Biochemist: Which surface does this minibinder cover on its target, a UBC core domain-containing protein from Coemansia?

The target sequence is MAAALRTKRLLRELRQLKKTPSAHIALDATDSIDRWTVRLRGVKGTLYADEEFTLAFDFPATYPHEAPTVVFVGAVPVHPHIYSNGHICLSILYKYWCPVLTVDAICQSVLSMLSSCEKKSEPHH

The starting binder is MKKLLRKEMERLFKKILKKLRKEYGDSEIPENFIHFYKELKKFTSEEGLIRYVKAFKSILKFLE

Backbone model:
Amino acid sequence: MAAALRTKRLLRELRQLKKTPSAHIALDATDSIDRWTVRLRGVKGTLYADEEFTLAFDFPATYPHEAPTVVFVGAVPVHPHIYSNGHICLSILYKYWCPVLTVDAICQSVLSMLSSCEKKSEPHH
Amino acid sequence: MKKLLRKEMERLFKKILKKLRKEYGDSEIPENFIHFYKELKKFTSEEGLIRYVKAFKSILKFLE
């Protein structure tokens, strides 16, 4: 029941991503229905221009009612809201999760956070 | 140009919120989207706004 709804939602998202390819967001792999990797390319004119990063999405059994786990893997951008272990401090992934937020919308939000950065620094500790 | 992008964001936000209220009624979900929108307005550069316009257009298309 919940797994069938999650699968239906994820298949719909997959079709949408394949239908509208982007220079900045590309689905890289789906190891299984519940784990996706997405490549991000930094936008020209920003501090991350032409840098490439990989996001790993892990979808819980109750997705989209609960947020996916979203972390950078491999190369991690230096950013005040991104920890060196790849964790992202972005409220839509936690406190303000909304089921309408798709993988595409999350990726655009991460790109917006990167594109709005004025100085590369680590999160303050 | 940021003023025009912010106006487009507001238009898209209102369309999405209307659909969320129709689907989710009095739950926390429309309120969470309002909080998200308020937070993003604080930090978005022009390029950041372009990214969010793309995200909101994609959400609307997904909700069709």

Structural biologist: It covers a target helix running from about D104 to S116, the preceding stretch from S91 to T102, and a patch near the N-terminus formed by R9, R12, E13 and Q16. The binder's third helix lies along that target helix and reaches the patch, while its second helix meets the preceding stretch. These structures and binding effects may be plausible, but all are computed, not measured.

Biochemist: Does E64L make the binder's predicted binding better?

Structural biologist: No, it is predicted to bind worse. The binder's C-terminal E64 grazes target R12, whereas leucine finds no steady partner. An acid may suit that positive neighbourhood better. Binder S45 also loses a hydrogen bond to target S116, too far away for an obvious explanation. The starting design remains the current lead.

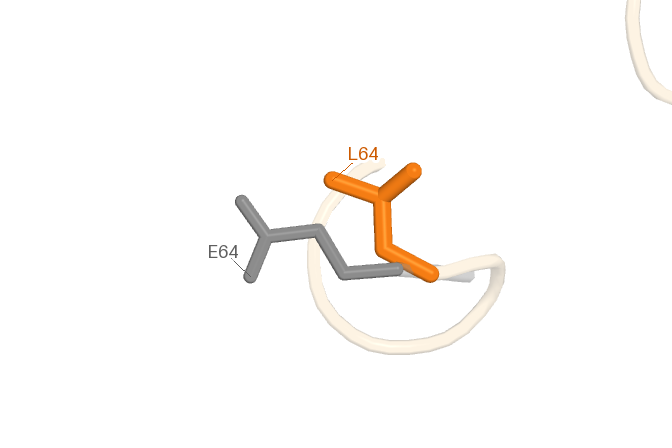
Close-up of E64L, with the old binder laid onto the new pose and no target residue near enough to draw; close-ups show old side chains gray, new ones orange and target residues blue. Each close-up shows one of several predicted models, with close polar atoms joined by dashes; the text counts only contacts that most of the models share.

Biochemist: Is S45W/E47S/Y52R a gain or a loss for binding, in your view?

Structural biologist: A large predicted loss. Binder S45, in the loop before helix 3, hydrogen-bonds to target S115 and S116; tryptophan gives that up to lean on target E118. The new S47 and R52 only brush surfaces their predecessors rest against. The loop probably favors a small polar residue, though any of the three changes could contribute.

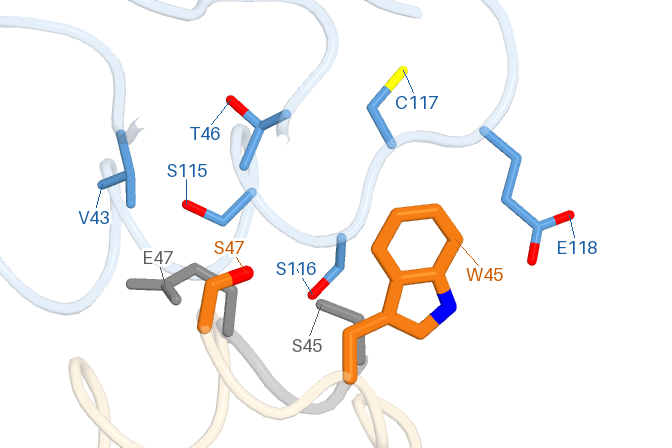
S45W and E47S, with target V43, T46, S115, S116 and E118.

Biochemist: Might E47K be expected to bind more poorly?

Structural biologist: No, it should bind better. Near the start of helix 3, the glutamate lies against target V43, T46 and S115, while the lysine lies against target G45. Those contacts don't explain the gain, but the change comes alone, so it earns the credit. This mutant becomes the current lead.

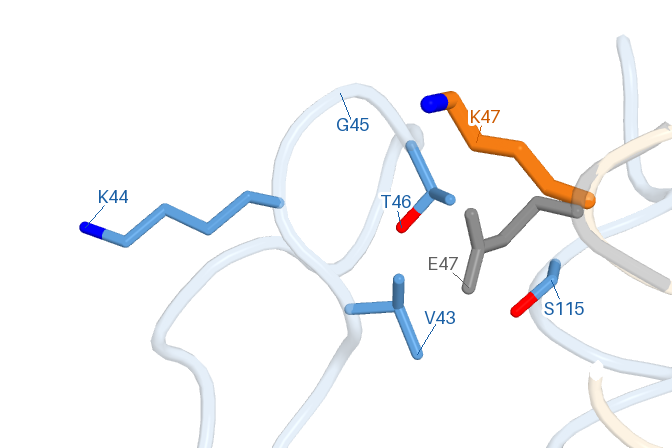
E47K, with target V43, K44, G45, T46 and S115.

Biochemist: Does R6K make it a better binder?

Structural biologist: No, it's no different in the predictions. Neither residue at this helix 1 position keeps contact with the target, and the charge is conserved. The lead keeps R6.

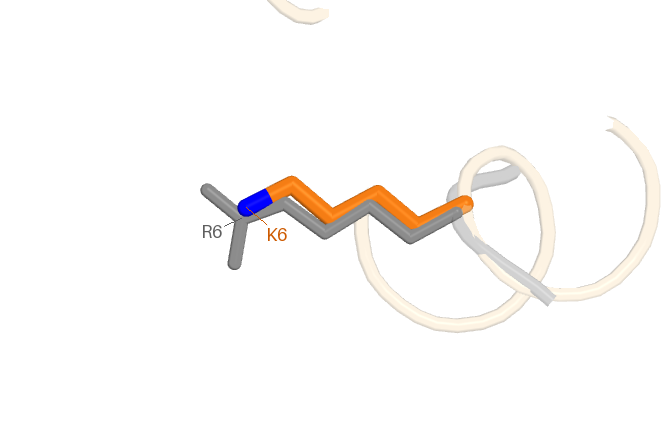
R6K, with no target residue close enough to draw.

Biochemist: Does I29T/F62Q/L63F push the predicted affinity up or down?

Structural biologist: Down. Binder F62, near the end of helix 3, nestles among target R9, R12, E13, Q16 and T102. Glutamine hydrogen-bonds to target R9 and the V100 backbone but covers less of the patch, and binder S58 loses its bonds to target Q16. The new T29 in helix 2 still touches target P99, and F63 still touches target V100. I suspect the missing ring at 62, without being able to isolate it.

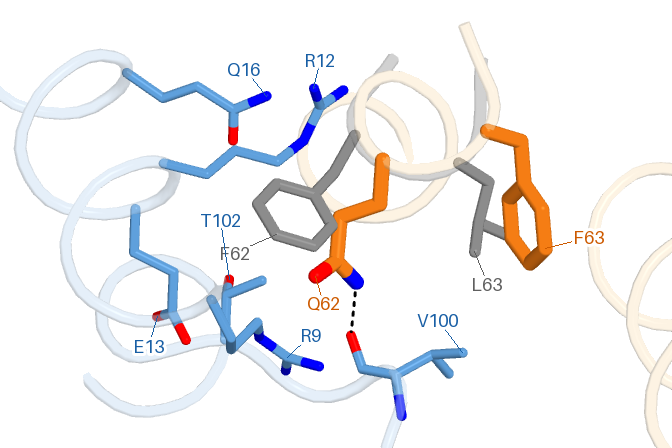
F62Q and L63F, with target R9, R12, E13, Q16, V100 and T102.

Biochemist: Should I expect T44E/R51F/F62D to boost binding?

Structural biologist: No, expect a steep decline. Binder D62 forms a salt bridge with target R12, but that seems poor compensation for the ring's broad coverage. In helix 3, F51 keeps much of the arginine's packing, including target V43 and L111, while losing its hydrogen bond to target Q108. In the binder's loop, E44 loses the threonine's faint contact with target S112 and S116.

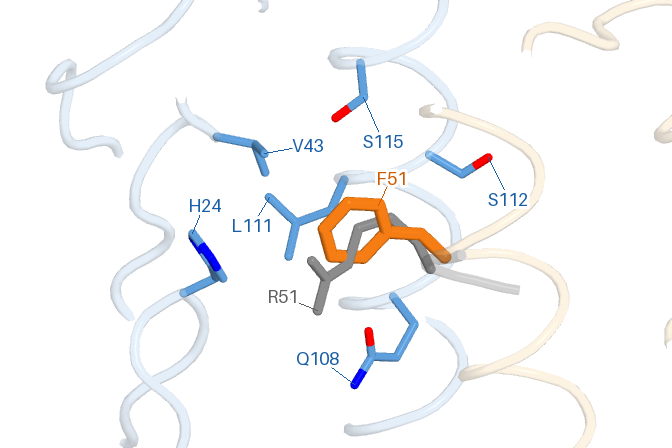
R51F, with target H24, V43, Q108, L111, S112 and S115.

Biochemist: Does R51I/A55G improve binding?

Structural biologist: No, it is predicted to bind far worse. Isoleucine no longer reaches target H24 and V43 or hydrogen-bonds to Q108. Binder A55, in the middle of helix 3, sits against target A105 and Q108, and glycine leaves only a glancing touch on Q108. Glycine also tends to loosen helices, so both packing and stability may suffer.

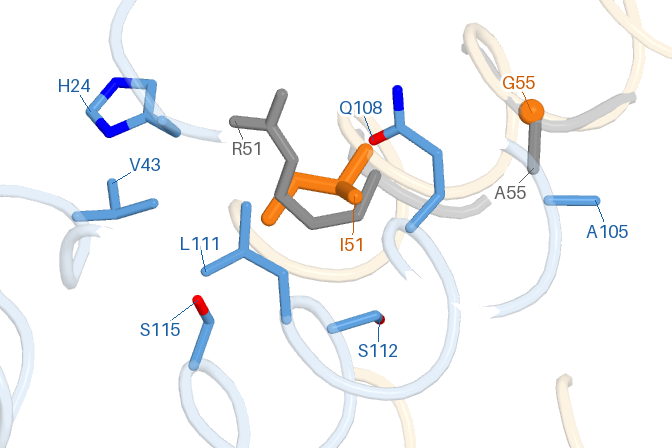
R51I and A55G, with target H24, V43, A105, Q108, L111 and S112.

Biochemist: Would you call K54S/A55Q a gain or a loss?

Structural biologist: Seemingly a large loss, and the prediction settles on no reliable binding arrangement, so I can't describe new contacts. In the lead, binder K54 only skims target Q108, while A55 fits against target A105 and Q108. Glutamine may be too big for that space, but this is conjecture.

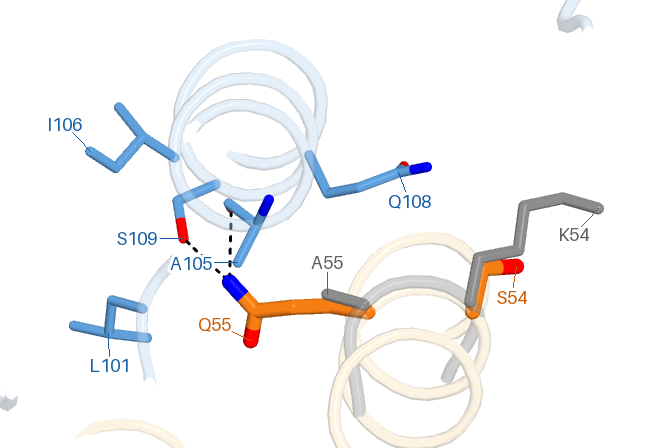
A55Q and K54S, with target L101, A105, I106, Q108 and S109.

Biochemist: Might K47D/R51F/F62N be expected to weaken binding?

Structural biologist: Yes, much poorer binding is expected. Of the target patch that F62 covers, asparagine retains only T102, and binder S58 again lets go of target Q16. Binder D47 leaves target G45 and just grazes S115, while F51 rests on target V43 and L111 without the bond to Q108. The retreat at 62 looks important, though the changes can't be separated.

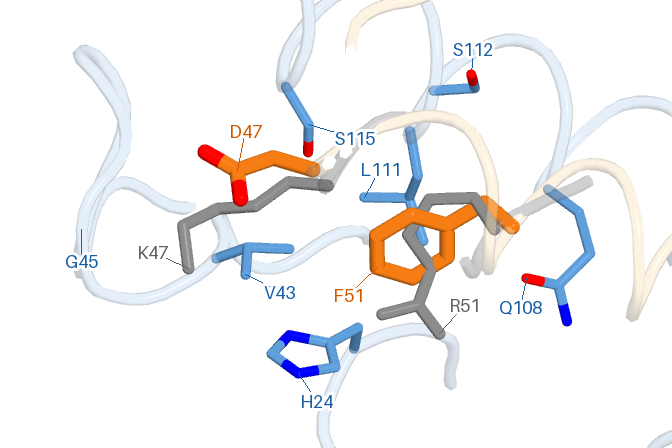
R51F and K47D, with target H24, V43, G45, Q108, L111 and S112.

Biochemist: Does L20E make this a better binder?

Structural biologist: No, the prediction is about the same. From helix 1, the leucine touches target C98 and V100, and glutamate keeps only V100. Since a charged replacement is tolerated, this is probably a peripheral contact. The lead keeps L20.

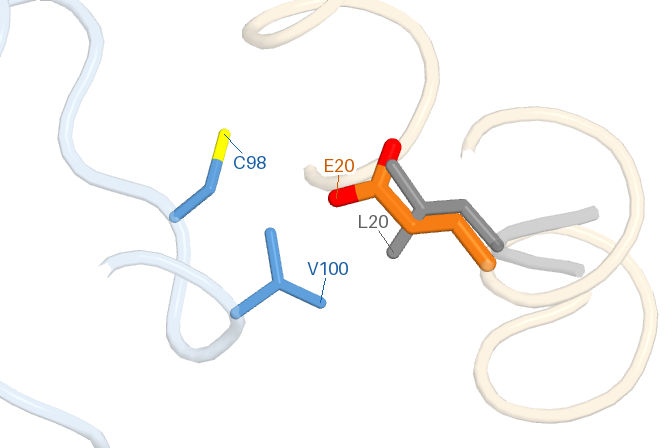
L20E, with target C98 and V100.

Biochemist: Which way does R51K/F62L move the computed affinity?

Structural biologist: Sharply down. Both changes look conservative, yet lysine keeps only target Q108 from the arginine's wide footprint, and leucine keeps only target R9 and R12. The binder shifts position, bringing its F33 and F36 against target V100 and L101 but breaking the hydrogen bond from its E39 to target S91. Matching charge or greasiness apparently isn't enough here.

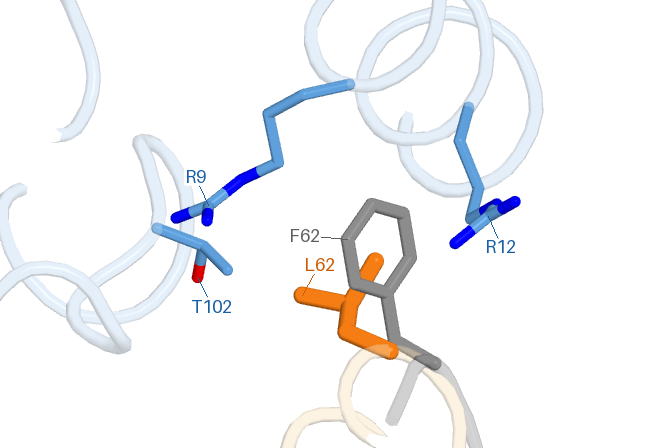
F62L, with the old binder laid onto the new pose and target R9, R12 and T102.

Biochemist: Should I expect a boost from I59T/F62I?

Structural biologist: No, expect a large decline. Binder I59, in helix 3, spans target V100 and A105, and the smaller, more polar threonine loses A105. Isoleucine at 62 keeps part of the ring's patch but misses target T102. Hydrogen bonds from binder E39 and S45 also disappear. Trimming two neighbouring hydrophobic side chains plausibly loosens this end of the helix.

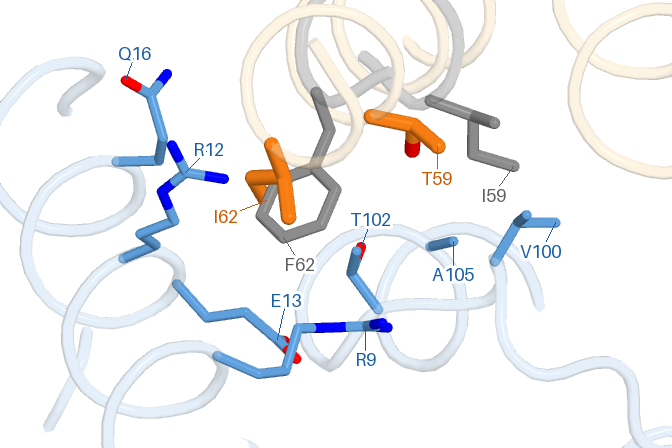
F62I and I59T, with target R9, R12, E13, Q16, V100, T102 and A105.

Biochemist: Does K47R/K54R/E64L help it bind?

Structural biologist: No, predicted binding is far worse. Binder R47 keeps the contact with target G45 and adds a hydrogen bond to the target K44 backbone, while R54 skims target Q108 much as lysine does. Binder L64 loses the light touch on target R12, and S58 loses its bonds to target Q16. E64L is unfavorable alone, but these contacts don't readily explain so large a drop.

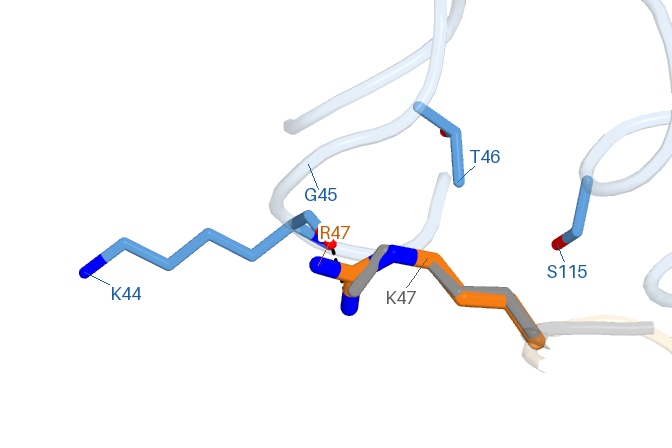
K47R, with target K44, G45, T46 and S115.

Biochemist: In your view, is T44I a gain or a loss?

Structural biologist: A predicted loss. Both side chains at this binder loop position merely brush target S112 and S116, and binder Y52 even gains a hydrogen bond to target S109, so the contacts offer no explanation. Perhaps the loop prefers threonine's hydroxyl. The current lead still carries only E47K.

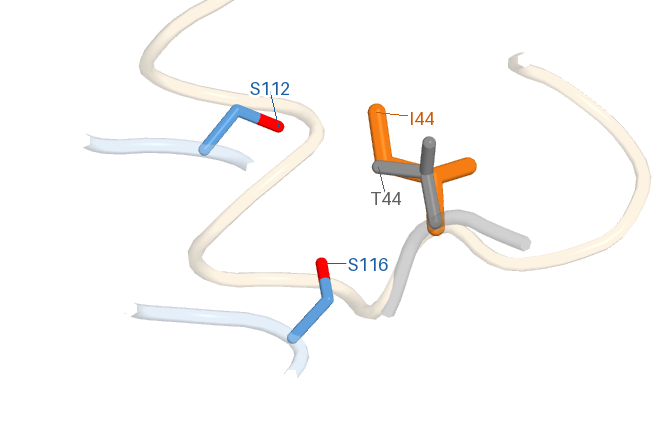
T44I, with target S112 and S116.

Biochemist: Might E28K/R51P/Y52A be expected to bind more poorly?

Structural biologist: No, it should bind better, and it becomes the current lead. Proline keeps only target L111 and S112, and alanine hardly reaches S112, where the tyrosine rests on S109 and S112. Position 28, in helix 2, has no steady target contact either way. However, binder F36 gains target L101, and binder E39 gains target L90 and a bond to the S91 backbone. Less bulk on helix 3 may let helix 2 settle closer, though no single change can claim the gain.

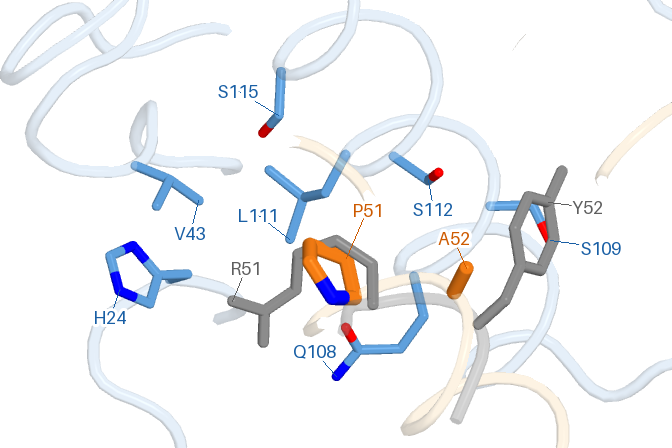
R51P and Y52A, with target H24, V43, Q108, S109, L111 and S112.

Biochemist: Does P51Y/A52S make that a better binder?

Structural biologist: Yes, it does in the predictions, and this mutant takes over as the current lead. Tyrosine regains target V43 while keeping L111 and S112, and serine adds a hydrogen bond to target S112. Binder S45 recovers bonds to target S115 and S116, although binder F43, T44 and K47 each lose one. A ring over the hydrophobic patch beside a small polar residue seems a good fit, and removing proline may also steady the helix.

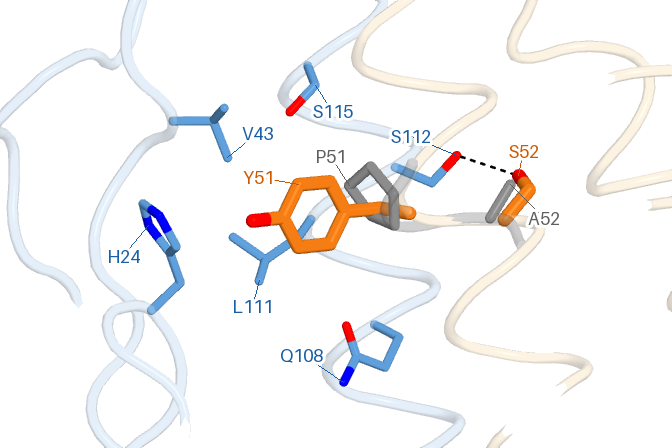
P51Y and A52S, with target V43, Q108, L111, S112 and S115.

Biochemist: Does K47D/Y51F push predicted affinity up or down?

Structural biologist: Neither direction, it seems, so the lead stands. Aspartate keeps target V43 and T46 but loses the lysine's bond to the target K44 backbone. Phenylalanine keeps the tyrosine's contacts and adds target H24 and Q108, while binder E39 loses a bond to target S91. Unless the effects cancel, neither the positive charge at 47 nor the hydroxyl at 51 is essential.

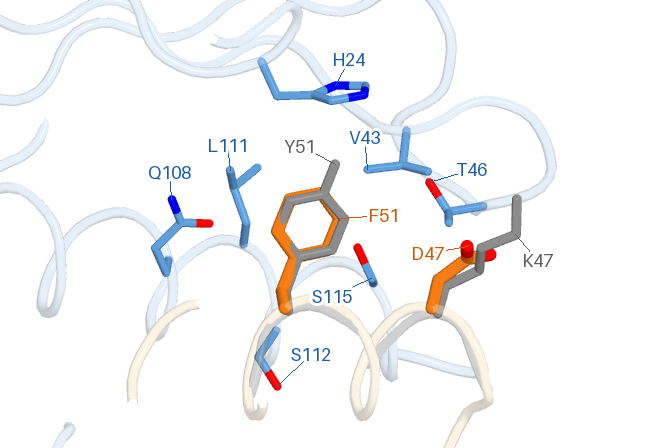
Y51F and K47D, with target H24, V43, T46, Q108, L111 and S112.

Biochemist: Which design comes out best overall?

Structural biologist: The one carrying E28K/E47K/R51Y/Y52S. It is predicted to bind far better than the start, with a confidently modelled interface.

Its sequence is MKKLLRKEMERLFKKILKKLRKEYGDSKIPENFIHFYKELKKFTSEKGLIYSVKAFKSILKFLE

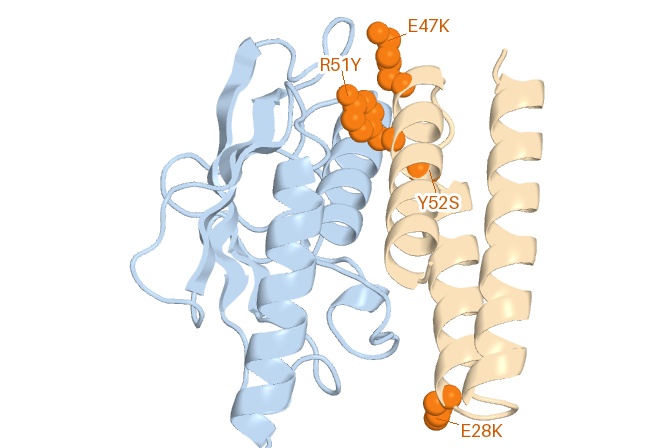
The whole final complex, with the target pale blue, the binder pale orange and side chains that differ from the start as orange spheres.

Biochemist: So what does this target want from a binder?

Structural biologist: The predictions favor a closely fitted third helix with phenylalanine at binder position 62, spread across target R9, R12, E13, Q16 and T102. Every mutant replacing it fares worse, though always alongside other changes. They favor hydrophobic I59 against target V100 and A105, compact alanine at 55, and S58 hydrogen-bonding to target Q16 and D104.

Further along, they favor an aromatic ring at binder 51 over target V43 and L111, paired with a small residue at 52, where serine bonds to target S112. Lysine beats glutamate at 47, and the binder's loop does best with T44 and S45. Helix 2 completes the modelled interface, with F33 and F36 on hydrophobic target residues, N32 and H35 on target Y96, and E39 bonding to target S91.

Binder positions 6 and 20 tolerate the changes tried. The predictions argue against leucine at 64 and isoleucine at 44 and, less directly, against tryptophan at 45, glycine or glutamine at 55, and trading the ring at 62 for a hydrogen bond or salt bridge.